# A nanobody against a Flavobacterium SixA phosphatase family protein

The target was a SixA phosphatase family protein from Flavobacterium, and the sequence used may represent one domain of it.

Target sequence: MKINMFVILTIVLFGCSSSDEPKPVKTVIYLIRHAEKADSSANPNLSAAGLQRANNWAIILQDVTFSSFYSTNYNRTLQTIEPTANSNDKEVELYNPANFSLEDVIAAHSGTNVMIVGHSNTIPQLINTYLGSNIYPEMAETEFGNLYKITIVDGVVSHEMTVHN

Starting nanobody (VHH): QVQLQESGGGLVQAGGSLRLSCAASGSLSDYSLMGWYRQAPGKEREFVAAIDLIGETSYADSVKGRFTISRDNAKNTVYLQMNSLKPEDTAVYYCAVDSMLVPRLYYWGQGTQVTVSS

Predicted starting complex, target first:
Amino acid sequence: MKINMFVILTIVLFGCSSSDEPKPVKTVIYLIRHAEKADSSANPNLSAAGLQRANNWAIILQDVTFSSFYSTNYNRTLQTIEPTANSNDKEVELYNPANFSLEDVIAAHSGTNVMIVGHSNTIPQLINTYLGSNIYPEMAETEFGNLYKITIVDGVVSHEMTVHN
Amino acid sequence: QVQLQESGGGLVQAGGSLRLSCAASGSLSDYSLMGWYRQAPGKEREFVAAIDLIGETSYADSVKGRFTISRDNAKNTVYLQMNSLKPEDTAVYYCAVDSMLVPRLYYWGQGTQVTVSS
């Protein structure tokens, strides 16, 4: 007696997701701190190590197509985002950290990837405000390699931080 | 246009203290950098101190440990506390701010005289 497993196989086959389902809308926000500063002047440029880190960010993110780039108006943040913005042939939009929110960025850039460069205190604060809890601490003075990634898929939020040194 | 109004200059003995104030005609949160510069007779204008919106401060080497920059966001005012003043600190002190949203847009005050007598 061959057990006709066709009922079990049919249930498994009908239980599989249809390939006809619409692709989910995926929005991804990439956030980093500015790279290493050259000195303690009022508006310092990046150091040689900082410029190398800025170029390395462009390599790390080379497979990401960005729709928008946001930076504060400081040499250190602008020079950090510049290699990645240039590789995407995009201009950088300036933002004021005192009135900037991830909620607004996500709403404006649905279905795309966005890069934001900020500071050791403002980047965790942006994320924590959006998440509604204190998940990420302020970065230490020597932390320059943190990549924060906020992913929204059909309104479902996930987040992670990875270190790239 | 942004208007900056300096006050608190004057004549003081060496070793004395002064506090300069710079009142801005808008919210301090509109500026990426707020600072003080000075110009002595026959010299170029030089950097003294700055504070940014992030809370980072910077000082010229000649004033480190003697001068402190701070801000009061509620009063839209930037301060320069000058302690242990030296005759070499004699100059016109200028307040300056940089726009947060417009690159390379700077605003300057008219300056306040500080005179340190020996």
């Amino acid at each position: 007696m061959k057990i006709n497993m066709f009922v079990i196989l049919t249930i498994v086959l009908f239980g599989c997701s249809s390939s006809d389902e619409p692709k989910p809308v995926k929005t991804v926000i990439y956030l980093i701190r500015h790279a290493e500063k050259a000195d303690s002047s009022a508006n310092p440029n990046l150091s040689a190590a900082g410029l190398q880190r800025a170029n390395n960010w462009a390599i790390i993110l080379q497979d990401v197509t960005f729709s928008s780039f946001y930076s504060t108006n400081y040499n250190r943040t602008l020079q950090t985002i510049e290699p990645t913005a240039n590789s995407n042939d995009k201009e950088v939009e300036l933002y004021n950290p005192a009135n900037f929110s991830l909620e607004d960025v996500i709403a404006a850039h649905s279905g795309t990837n966005v890069m934001i460069v900020g500071h050791s205190n403002t980047i965790p604060q942006l994320i924590n405000t959006y998440l509604g809890s204190n998940i990420y601490p302020e970065m230490a003075e020597t932390e320059f390699g943190n990549l924060y990634k906020i992913t929204i898929v059909d309104g479902v939020v996930s987040h992670e931080m990875t270190v790239h040194n | 246009q942004v208007q900056l109004q300096e006050s608190g200059g004057g004549l003081v003995q060496a070793g004395g203290s002064l506090r300069l104030s710079c009142a801005a005609s808008g919210s301090l949160s509109d500026y990426s950098l707020m600072g003080w510069y000075r110009q002595a007779p026959g010299k170029e204008r030089e950097f003294v101190a700055a504070i940014d919106l992030i809370g980072e401060t910077s000082y010229a080497d000649s004033v480190k440990g003697r001068f402190t920059i701070s801000r009061d966001n509620a009063k839209n005012t930037v301060y320069l506390q000058m302690n242990s003043l030296k005759p070499e600190d004699t100059a016109v002190y200028y307040c300056a701010v940089d726009s947060m949203l417009v690159p390379r847009l700077y605003y300057w005050g008219q300056g306040t005289q500080v005179t340190v007598s020996s």

The site consisted mostly of loops. On the target, Tyr74 lay between a stretch running from Leu94 to Pro97 and a polar, basic cluster of Arg33, His34, Lys37, Arg76 and His119, with Ser41 and Ala42 to one side. The nanobody approached with all three binding loops, CDR1 to CDR3. Numbering is sequential along each chain and follows no antibody scheme.

Every structure and every verdict on binding here was predicted by computer, and none was measured. Each mutant was compared with its parent, the best design up to that point.

Mutant 1. Glutamate 56 was changed to aspartate and valine 102 to threonine. Glu56, in CDR2, had formed salt bridges with the target's Lys37 and Arg76, while Val102 only grazed the target. The mutant was a better predicted binder and became the parent. The shorter Asp56 kept only the Arg76 bridge, Thr102 stayed peripheral, and the nanobody's Leu101 gained contact with target Asn96. These small changes did not clearly explain the gain.

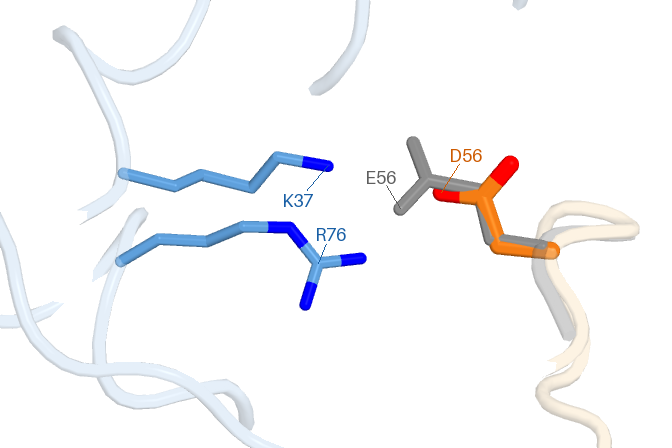
Glutamate 56 to aspartate beside target Lys37 and Arg76, with the old side chain in gray, the new one in orange and target residues in blue. In every panel, a dashed line is a polar contact in that particular model; the description keeps to bonds found in a majority of the models.

Mutant 2. Leucine 53 became phenylalanine, aspartate 98 proline and leucine 101 lysine. Leu53 had touched the target's Tyr74 and Pro97, Asp98 had brushed Asn73, and Leu101 had rested against Leu94, Tyr95 and Asn96. This was a poorer predicted binder. The pose shifted, with Phe53 lying against target Tyr74, His119 and Thr122, while Lys101 scarcely reached Leu94. A charged side chain probably suited that largely nonpolar patch less well, though its effect was not isolated.

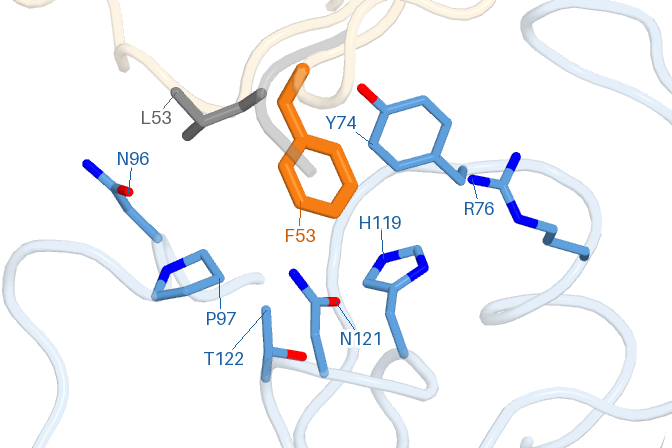
Leucine 53 to phenylalanine, with target Tyr74, Pro97, His119 and Thr122.

Mutant 3. Leucine 33 was replaced by asparagine and leucine 53 by isoleucine. Leu33, in CDR1, had leaned on the target's Ala42, and Leu53 had contacted Pro97 and made a backbone hydrogen bond to Tyr74. The pair gave a far poorer predicted binder. No reliable complex emerged, so there were no new contacts to explain the loss.

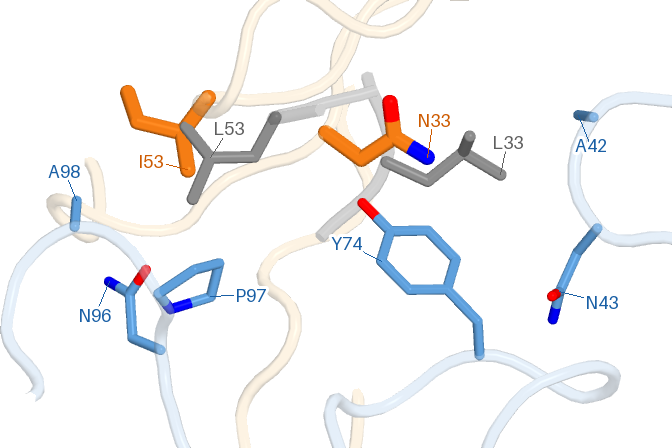
Leucine 53 to isoleucine and leucine 33 to asparagine, with target Ala42, Tyr74 and Pro97.

Mutant 4. Leucine 33 to asparagine was paired with proline 103 to valine. The old residues had touched the target's Ala42 and Leu94, respectively. Again the result was a much poorer predicted binder, with no dependable pose. Removing the proline may have loosened CDR3, but the shared Asn33 could also have been responsible in this parent.

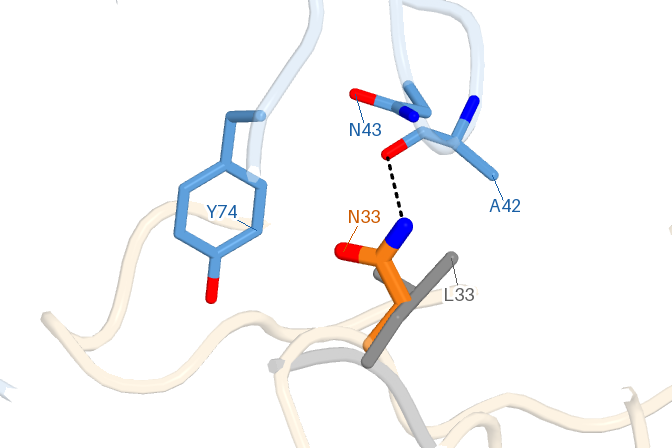
Leucine 33 to asparagine, near target Ala42, Asn43 and Tyr74.

Mutant 5. Serine 32 went to valine and serine 99 to tyrosine. Ser32 had nestled against the target's Tyr74 and made a backbone hydrogen bond to it, and Ser99 had a backbone bond to Asn73. The mutant was a far poorer predicted binder and could not be placed with confidence. Larger side chains may have crowded these close approaches.

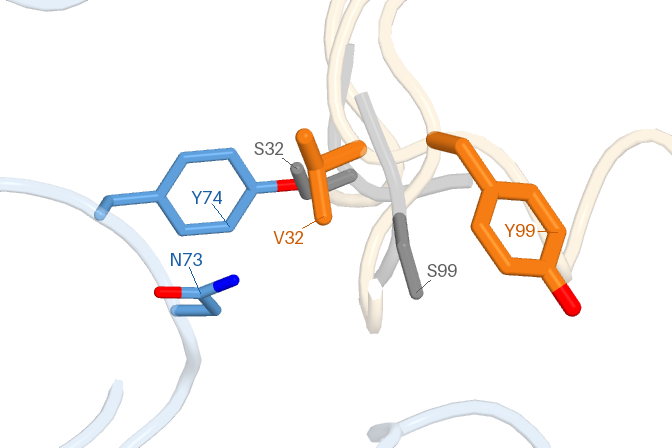
Serine 32 to valine and serine 99 to tyrosine, with target Asn73 and Tyr74.

Mutant 6. Leucine 33 was changed to isoleucine and methionine 100 to leucine. Leu33 had touched the target's Ala42, and Met100, in CDR3, had stretched across Tyr74, Asn96 and Pro97. A much poorer predicted binder resulted. Ile33 added contacts with target Asn43 and Tyr74, but Leu100 sat against Asn73 and Tyr74, away from Asn96 and Pro97. The nanobody's Pro103 also left target Leu94, suggesting that the shorter residue at 100 anchored CDR3 less well.

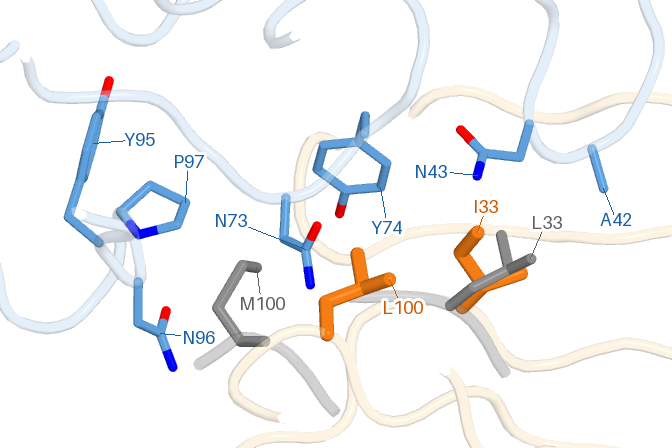
Methionine 100 to leucine and leucine 33 to isoleucine, with target Ala42, Asn73, Tyr74, Asn96 and Pro97.

Mutant 7. Serine 32 became alanine and alanine 50 leucine. Ser32 had lain against the target's Tyr74, and Ala50 had only skimmed Ala42. This was a far poorer predicted binder, lacking a trustworthy pose. Either the missing serine hydroxyl or the added bulk at 50 might have been the cause.

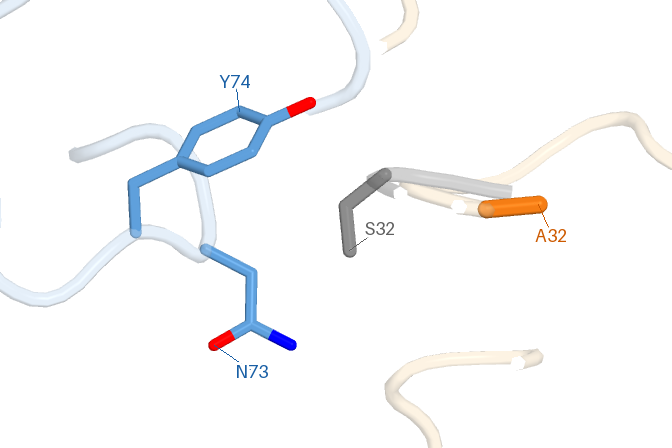
Serine 32 to alanine, beside target Asn73 and Tyr74.

Mutant 8. Serine 29 was replaced by tyrosine and leucine 101 by alanine. Ser29 had made a backbone hydrogen bond to the target's Asn96, and Leu101 had covered Leu94, Tyr95 and Asn96. The mutant proved a much poorer predicted binder, and its placement was uncertain. Alanine was plausibly too small to cover that patch, although Tyr29 may have contributed.

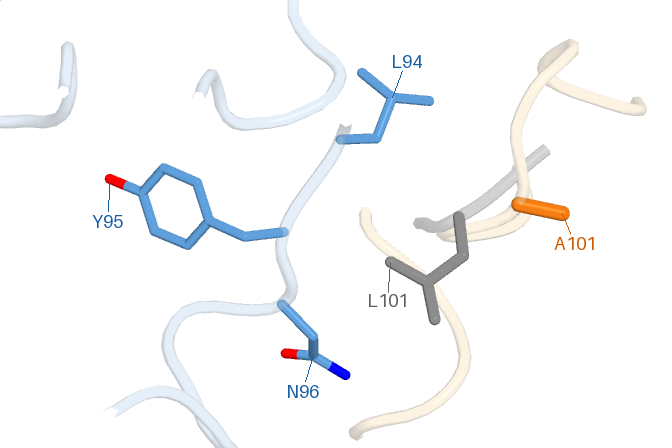
Leucine 101 to alanine, laid onto the parent's pose, with target Leu94, Tyr95 and Asn96.

Mutant 9. Aspartate 56 returned to glutamate, aspartate 98 became glycine and leucine 105 became proline. Asp56 had paired with the target's Arg76, Asp98 had brushed Asn73, and Leu105 had no steady contact. Together they made a far poorer predicted binder with no reliable pose. Since the starting design had accommodated Glu56, the likelier cause was the glycine or proline reshaping CDR3.

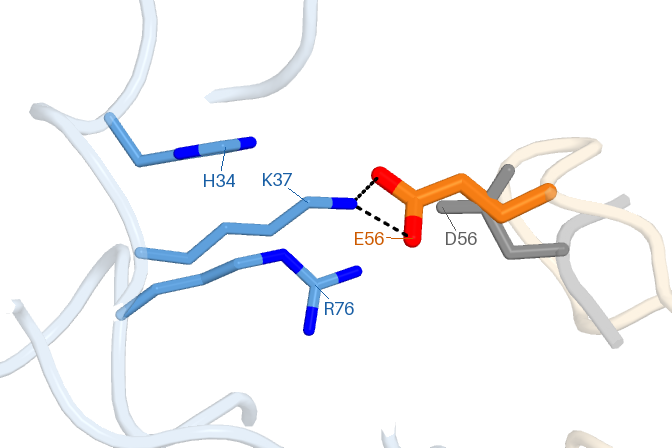
Aspartate 56 to glutamate, with target His34, Lys37 and Arg76.

Mutant 10. Leucine 53 went to isoleucine, isoleucine 54 to glutamate and methionine 100 to tryptophan. Leu53 had touched the target's Tyr74 and Pro97; Ile54 had touched Tyr74, His119 and Asn121; and Met100 had spanned Tyr74, Asn96 and Pro97. This was a better predicted binder, and all three mutations were carried forward. Glu54 formed salt bridges with target Arg33 and Arg76 and hydrogen bonds with His34, His119 and Ser120. Its carboxylate probably suited this basic pocket much as a phosphate would. Ile53 took over the contacts with His119 and Asn121, Trp100 extended methionine's footprint to Thr72, and the nanobody's Asp56 now reached target Lys37. No single mutation could be credited, but Ile53, also present in mutant 3, was evidently acceptable in this setting.

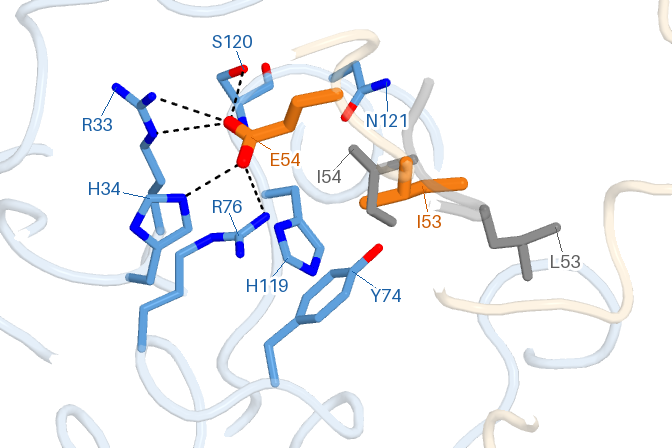
Isoleucine 54 to glutamate and leucine 53 to isoleucine, with target Arg33, His34, Tyr74, Arg76, His119, Ser120 and Asn121.

Mutant 11. Leucine 33 was changed to tyrosine and aspartate 52 to glycine. Leu33 had touched the target's Ala42, while Asp52 had lain against Tyr74 and formed a salt bridge with Arg76. The outcome was a far poorer predicted binder. Tyr33 reached target Asn43 and Tyr74 as well as Ala42, but Gly52 hardly met Tyr74 and had no charge to offer. The nanobody's Asp56 switched from Lys37 to Arg76, which apparently did not make up for the missing acid.

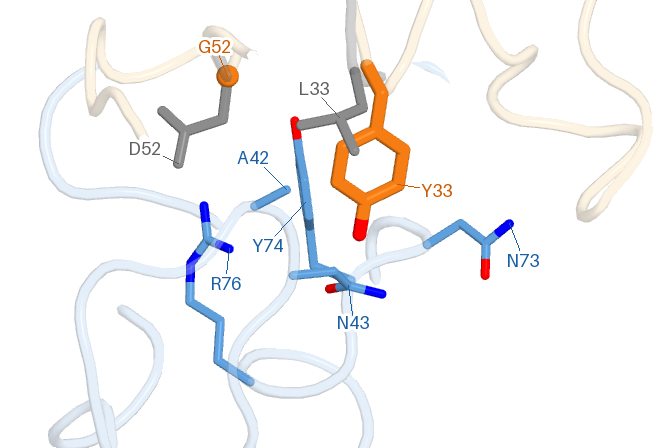
Leucine 33 to tyrosine and aspartate 52 to glycine, with target Ala42, Asn43, Tyr74 and Arg76.

Mutant 12. Glutamate 54 and serine 99 each became leucine. Glu54 had bonded throughout the target's basic pocket, and Ser99 had made a backbone hydrogen bond to Asn73. This mutant was a much poorer predicted binder. Leu99 kept its backbone bond, but Leu54 merely rested against target His119, and the neighboring Ile53 lost most of its contacts. The loss of the charged network was the most likely reason.

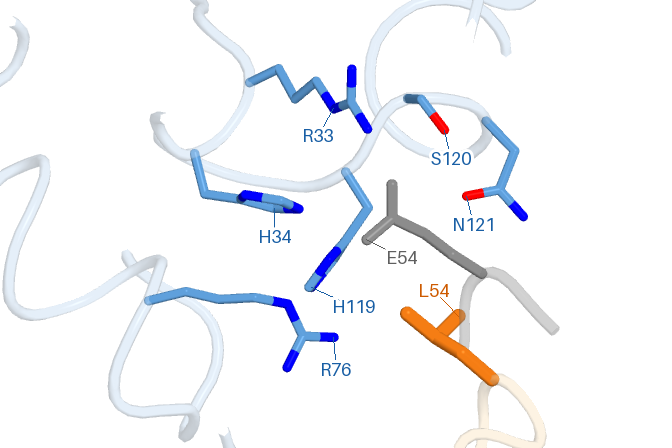
Glutamate 54 to leucine, with target Arg33, His34, Arg76, His119 and Ser120.

Mutant 13. Leucine 33 was replaced by asparagine and methionine 34 by threonine. Leu33 had leaned on the target's Ala42, and Met34 had no steady contact. The pair yielded a better predicted binder, which became the parent. Asn33 hydrogen-bonded to target Tyr74 and the backbone of Ala42, while Thr34 stayed out of the interface. The amide seemed well suited to linking those two loops. Because Asn33 had also appeared in mutants 3 and 4, any benefit probably depended on context, such as Thr34 or the mutations inherited from mutant 10.

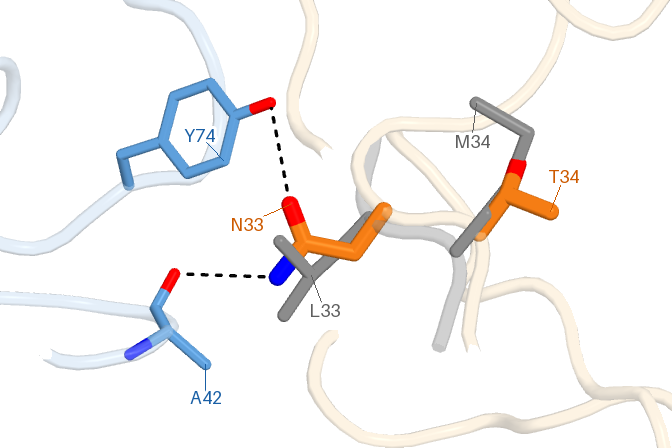
Leucine 33 to asparagine and methionine 34 to threonine, with target Ala42 and Tyr74.

Mutant 14. Serine 32 went to methionine, isoleucine 53 to serine and proline 103 to aspartate. Ser32 had touched the target's Tyr74; Ile53 had touched Tyr74, His119 and Asn121; and Pro103 had touched Leu94. The mutant was a far poorer predicted binder, with no convincing complex. Crowding at 32 and the loss of nonpolar surface at 53 and 103 were all plausible causes.

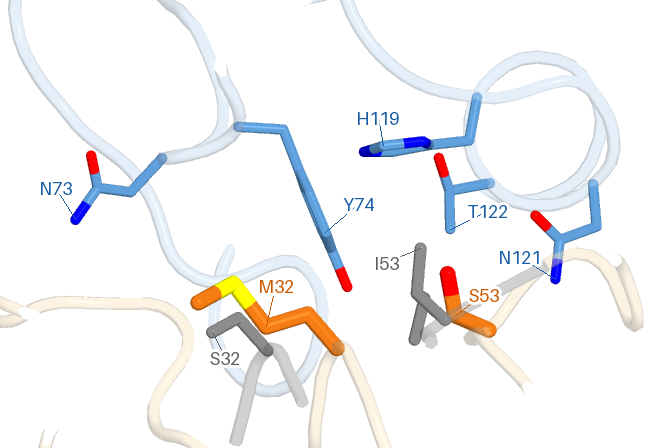
Isoleucine 53 to serine and serine 32 to methionine, with target Tyr74, His119 and Asn121.

Mutant 15. Serine 32 became threonine and leucine 101 isoleucine. Ser32 had lain against the target's Tyr74, and Leu101 against Leu94 and Tyr95. These conservative mutations gave a poorer predicted binder. Both new residues kept the same partners, so the contacts did not explain the decline. Branching next to the backbone may have fitted less comfortably.

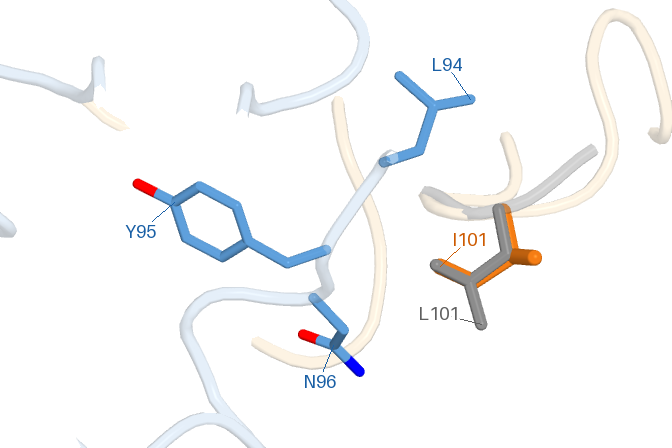
Leucine 101 to isoleucine, with target Leu94, Tyr95 and Asn96.

Mutant 16. Aspartate 56 was changed to glycine, serine 58 to methionine and tryptophan 100 to valine. Asp56 had paired with the target's Lys37, and Ser58 had touched Ser41 and Ala42. Trp100 had covered Thr72, Tyr74, Asn96 and Pro97, with hydrogen bonds to Asn73 and Asn96. A far poorer predicted binder resulted, and no pose could be trusted. The mutant probably suffered from giving up both a salt bridge and a broad aromatic surface.

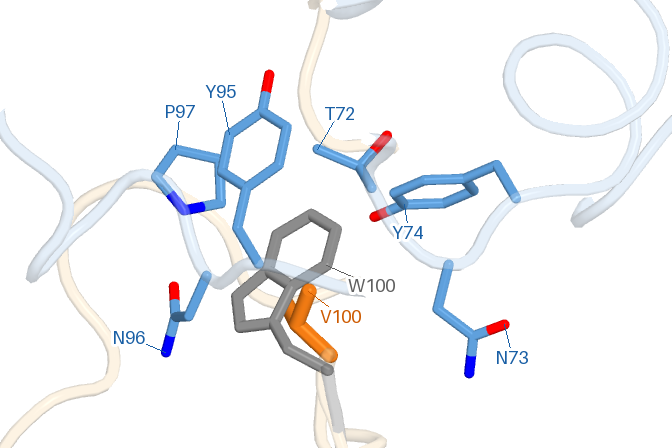
Tryptophan 100 to valine, with target Thr72, Asn73, Tyr74, Asn96 and Pro97.

Mutant 17. Serine 32 to threonine was combined with serine 58 to arginine. Ser32 had contacted the target's Tyr74, and Ser58 its Ser41 and Ala42. This was a much poorer predicted binder. Thr32 kept its contacts, and Arg58 spread over more of the target loop but brought positive charge close to Lys37 and Arg76. Hydrogen bonds from the nanobody's Asn33 to Tyr74 and Glu54 to His119 also disappeared. Repulsion was a likely contributor, though Thr32 may have shared the blame.

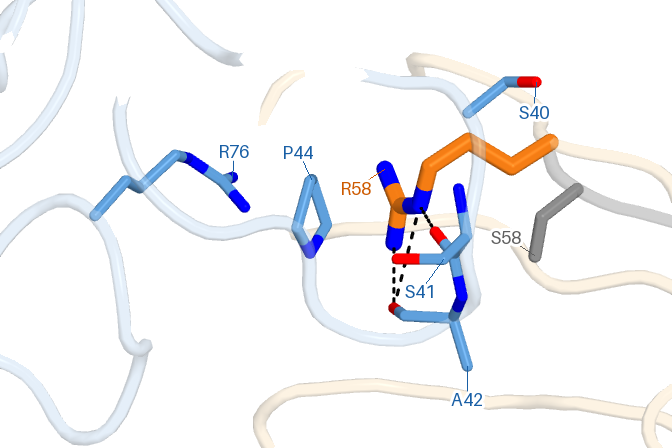
Serine 58 to arginine, with target Ser40, Ser41, Ala42, Pro44 and Arg76.

Mutant 18. Asparagine 33 went to alanine and serine 58 to asparagine. Asn33 had hydrogen-bonded to the target's Ala42 and Tyr74, and Ser58 had touched Ser41 and Ala42. The mutant was a far poorer predicted binder. Asn58 added a hydrogen bond to the backbone of target Ser40, but Ala33 only grazed Tyr74. The nanobody's Ile53 also lost its packing against Tyr74, and Trp100 its bond to Asn96. Losing the link at 33 may have loosened the surrounding interface.

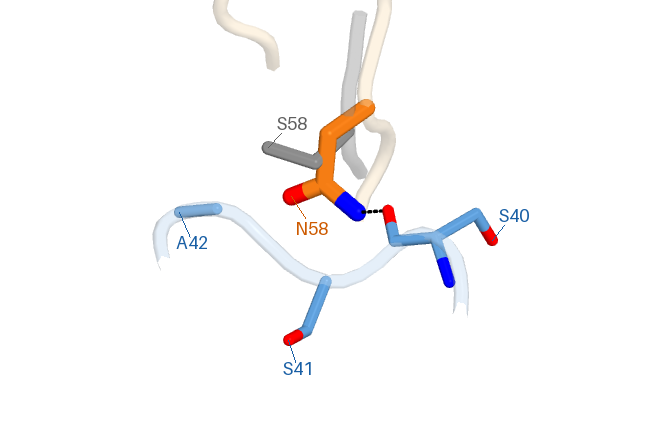
Serine 58 to asparagine, with target Ser40, Ser41 and Ala42.

The best design overall was mutant 13, a far better predicted binder than the start, with a confidently modelled interface. It carried Asn33, Thr34, Ile53, Glu54, Asp56, Trp100 and Thr102.

Final sequence: QVQLQESGGGLVQAGGSLRLSCAASGSLSDYSNTGWYRQAPGKEREFVAAIDIEGDTSYADSVKGRFTISRDNAKNTVYLQMNSLKPEDTAVYYCAVDSWLTPRLYYWGQGTQVTVSS

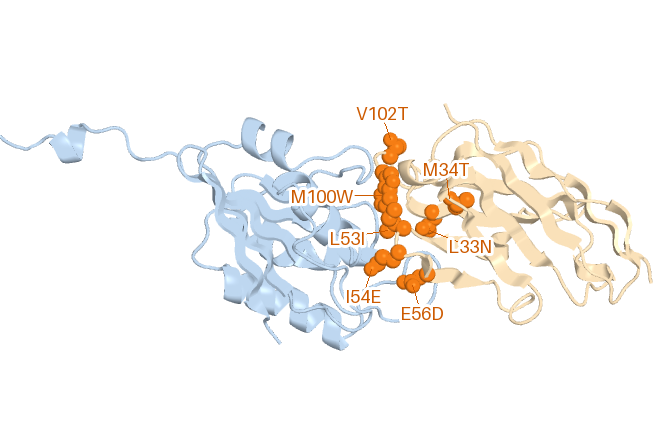
The final complex, with the target in pale blue, the nanobody in pale orange and side chains that differ from the start as orange spheres.

The predictions favored an acidic CDR2 facing the target's basic cluster: Glu54 in the pocket formed by Arg33, His34, Arg76 and His119, with Asp52 paired to Arg76 and Asp56 to Lys37. Around the target's Tyr74, they favored a small serine at nanobody position 32, a nonpolar isoleucine at 53 and, in the final context, a hydrogen-bonding asparagine at 33. In CDR3, they favored a large side chain at 100, with tryptophan reaching across to target Asn96 and Pro97, and nonpolar Leu101 and Pro103 against target Leu94.

Designs fared worse in the predictions when they removed the CDR2 acids, placed positive charge near the target's Lys37 and Arg76, replaced the nanobody's Ser32, Ser58 or Leu101, or shortened the side chain at 100. Because every mutant combined mutations, these preferences remain inferences rather than tests of single positions.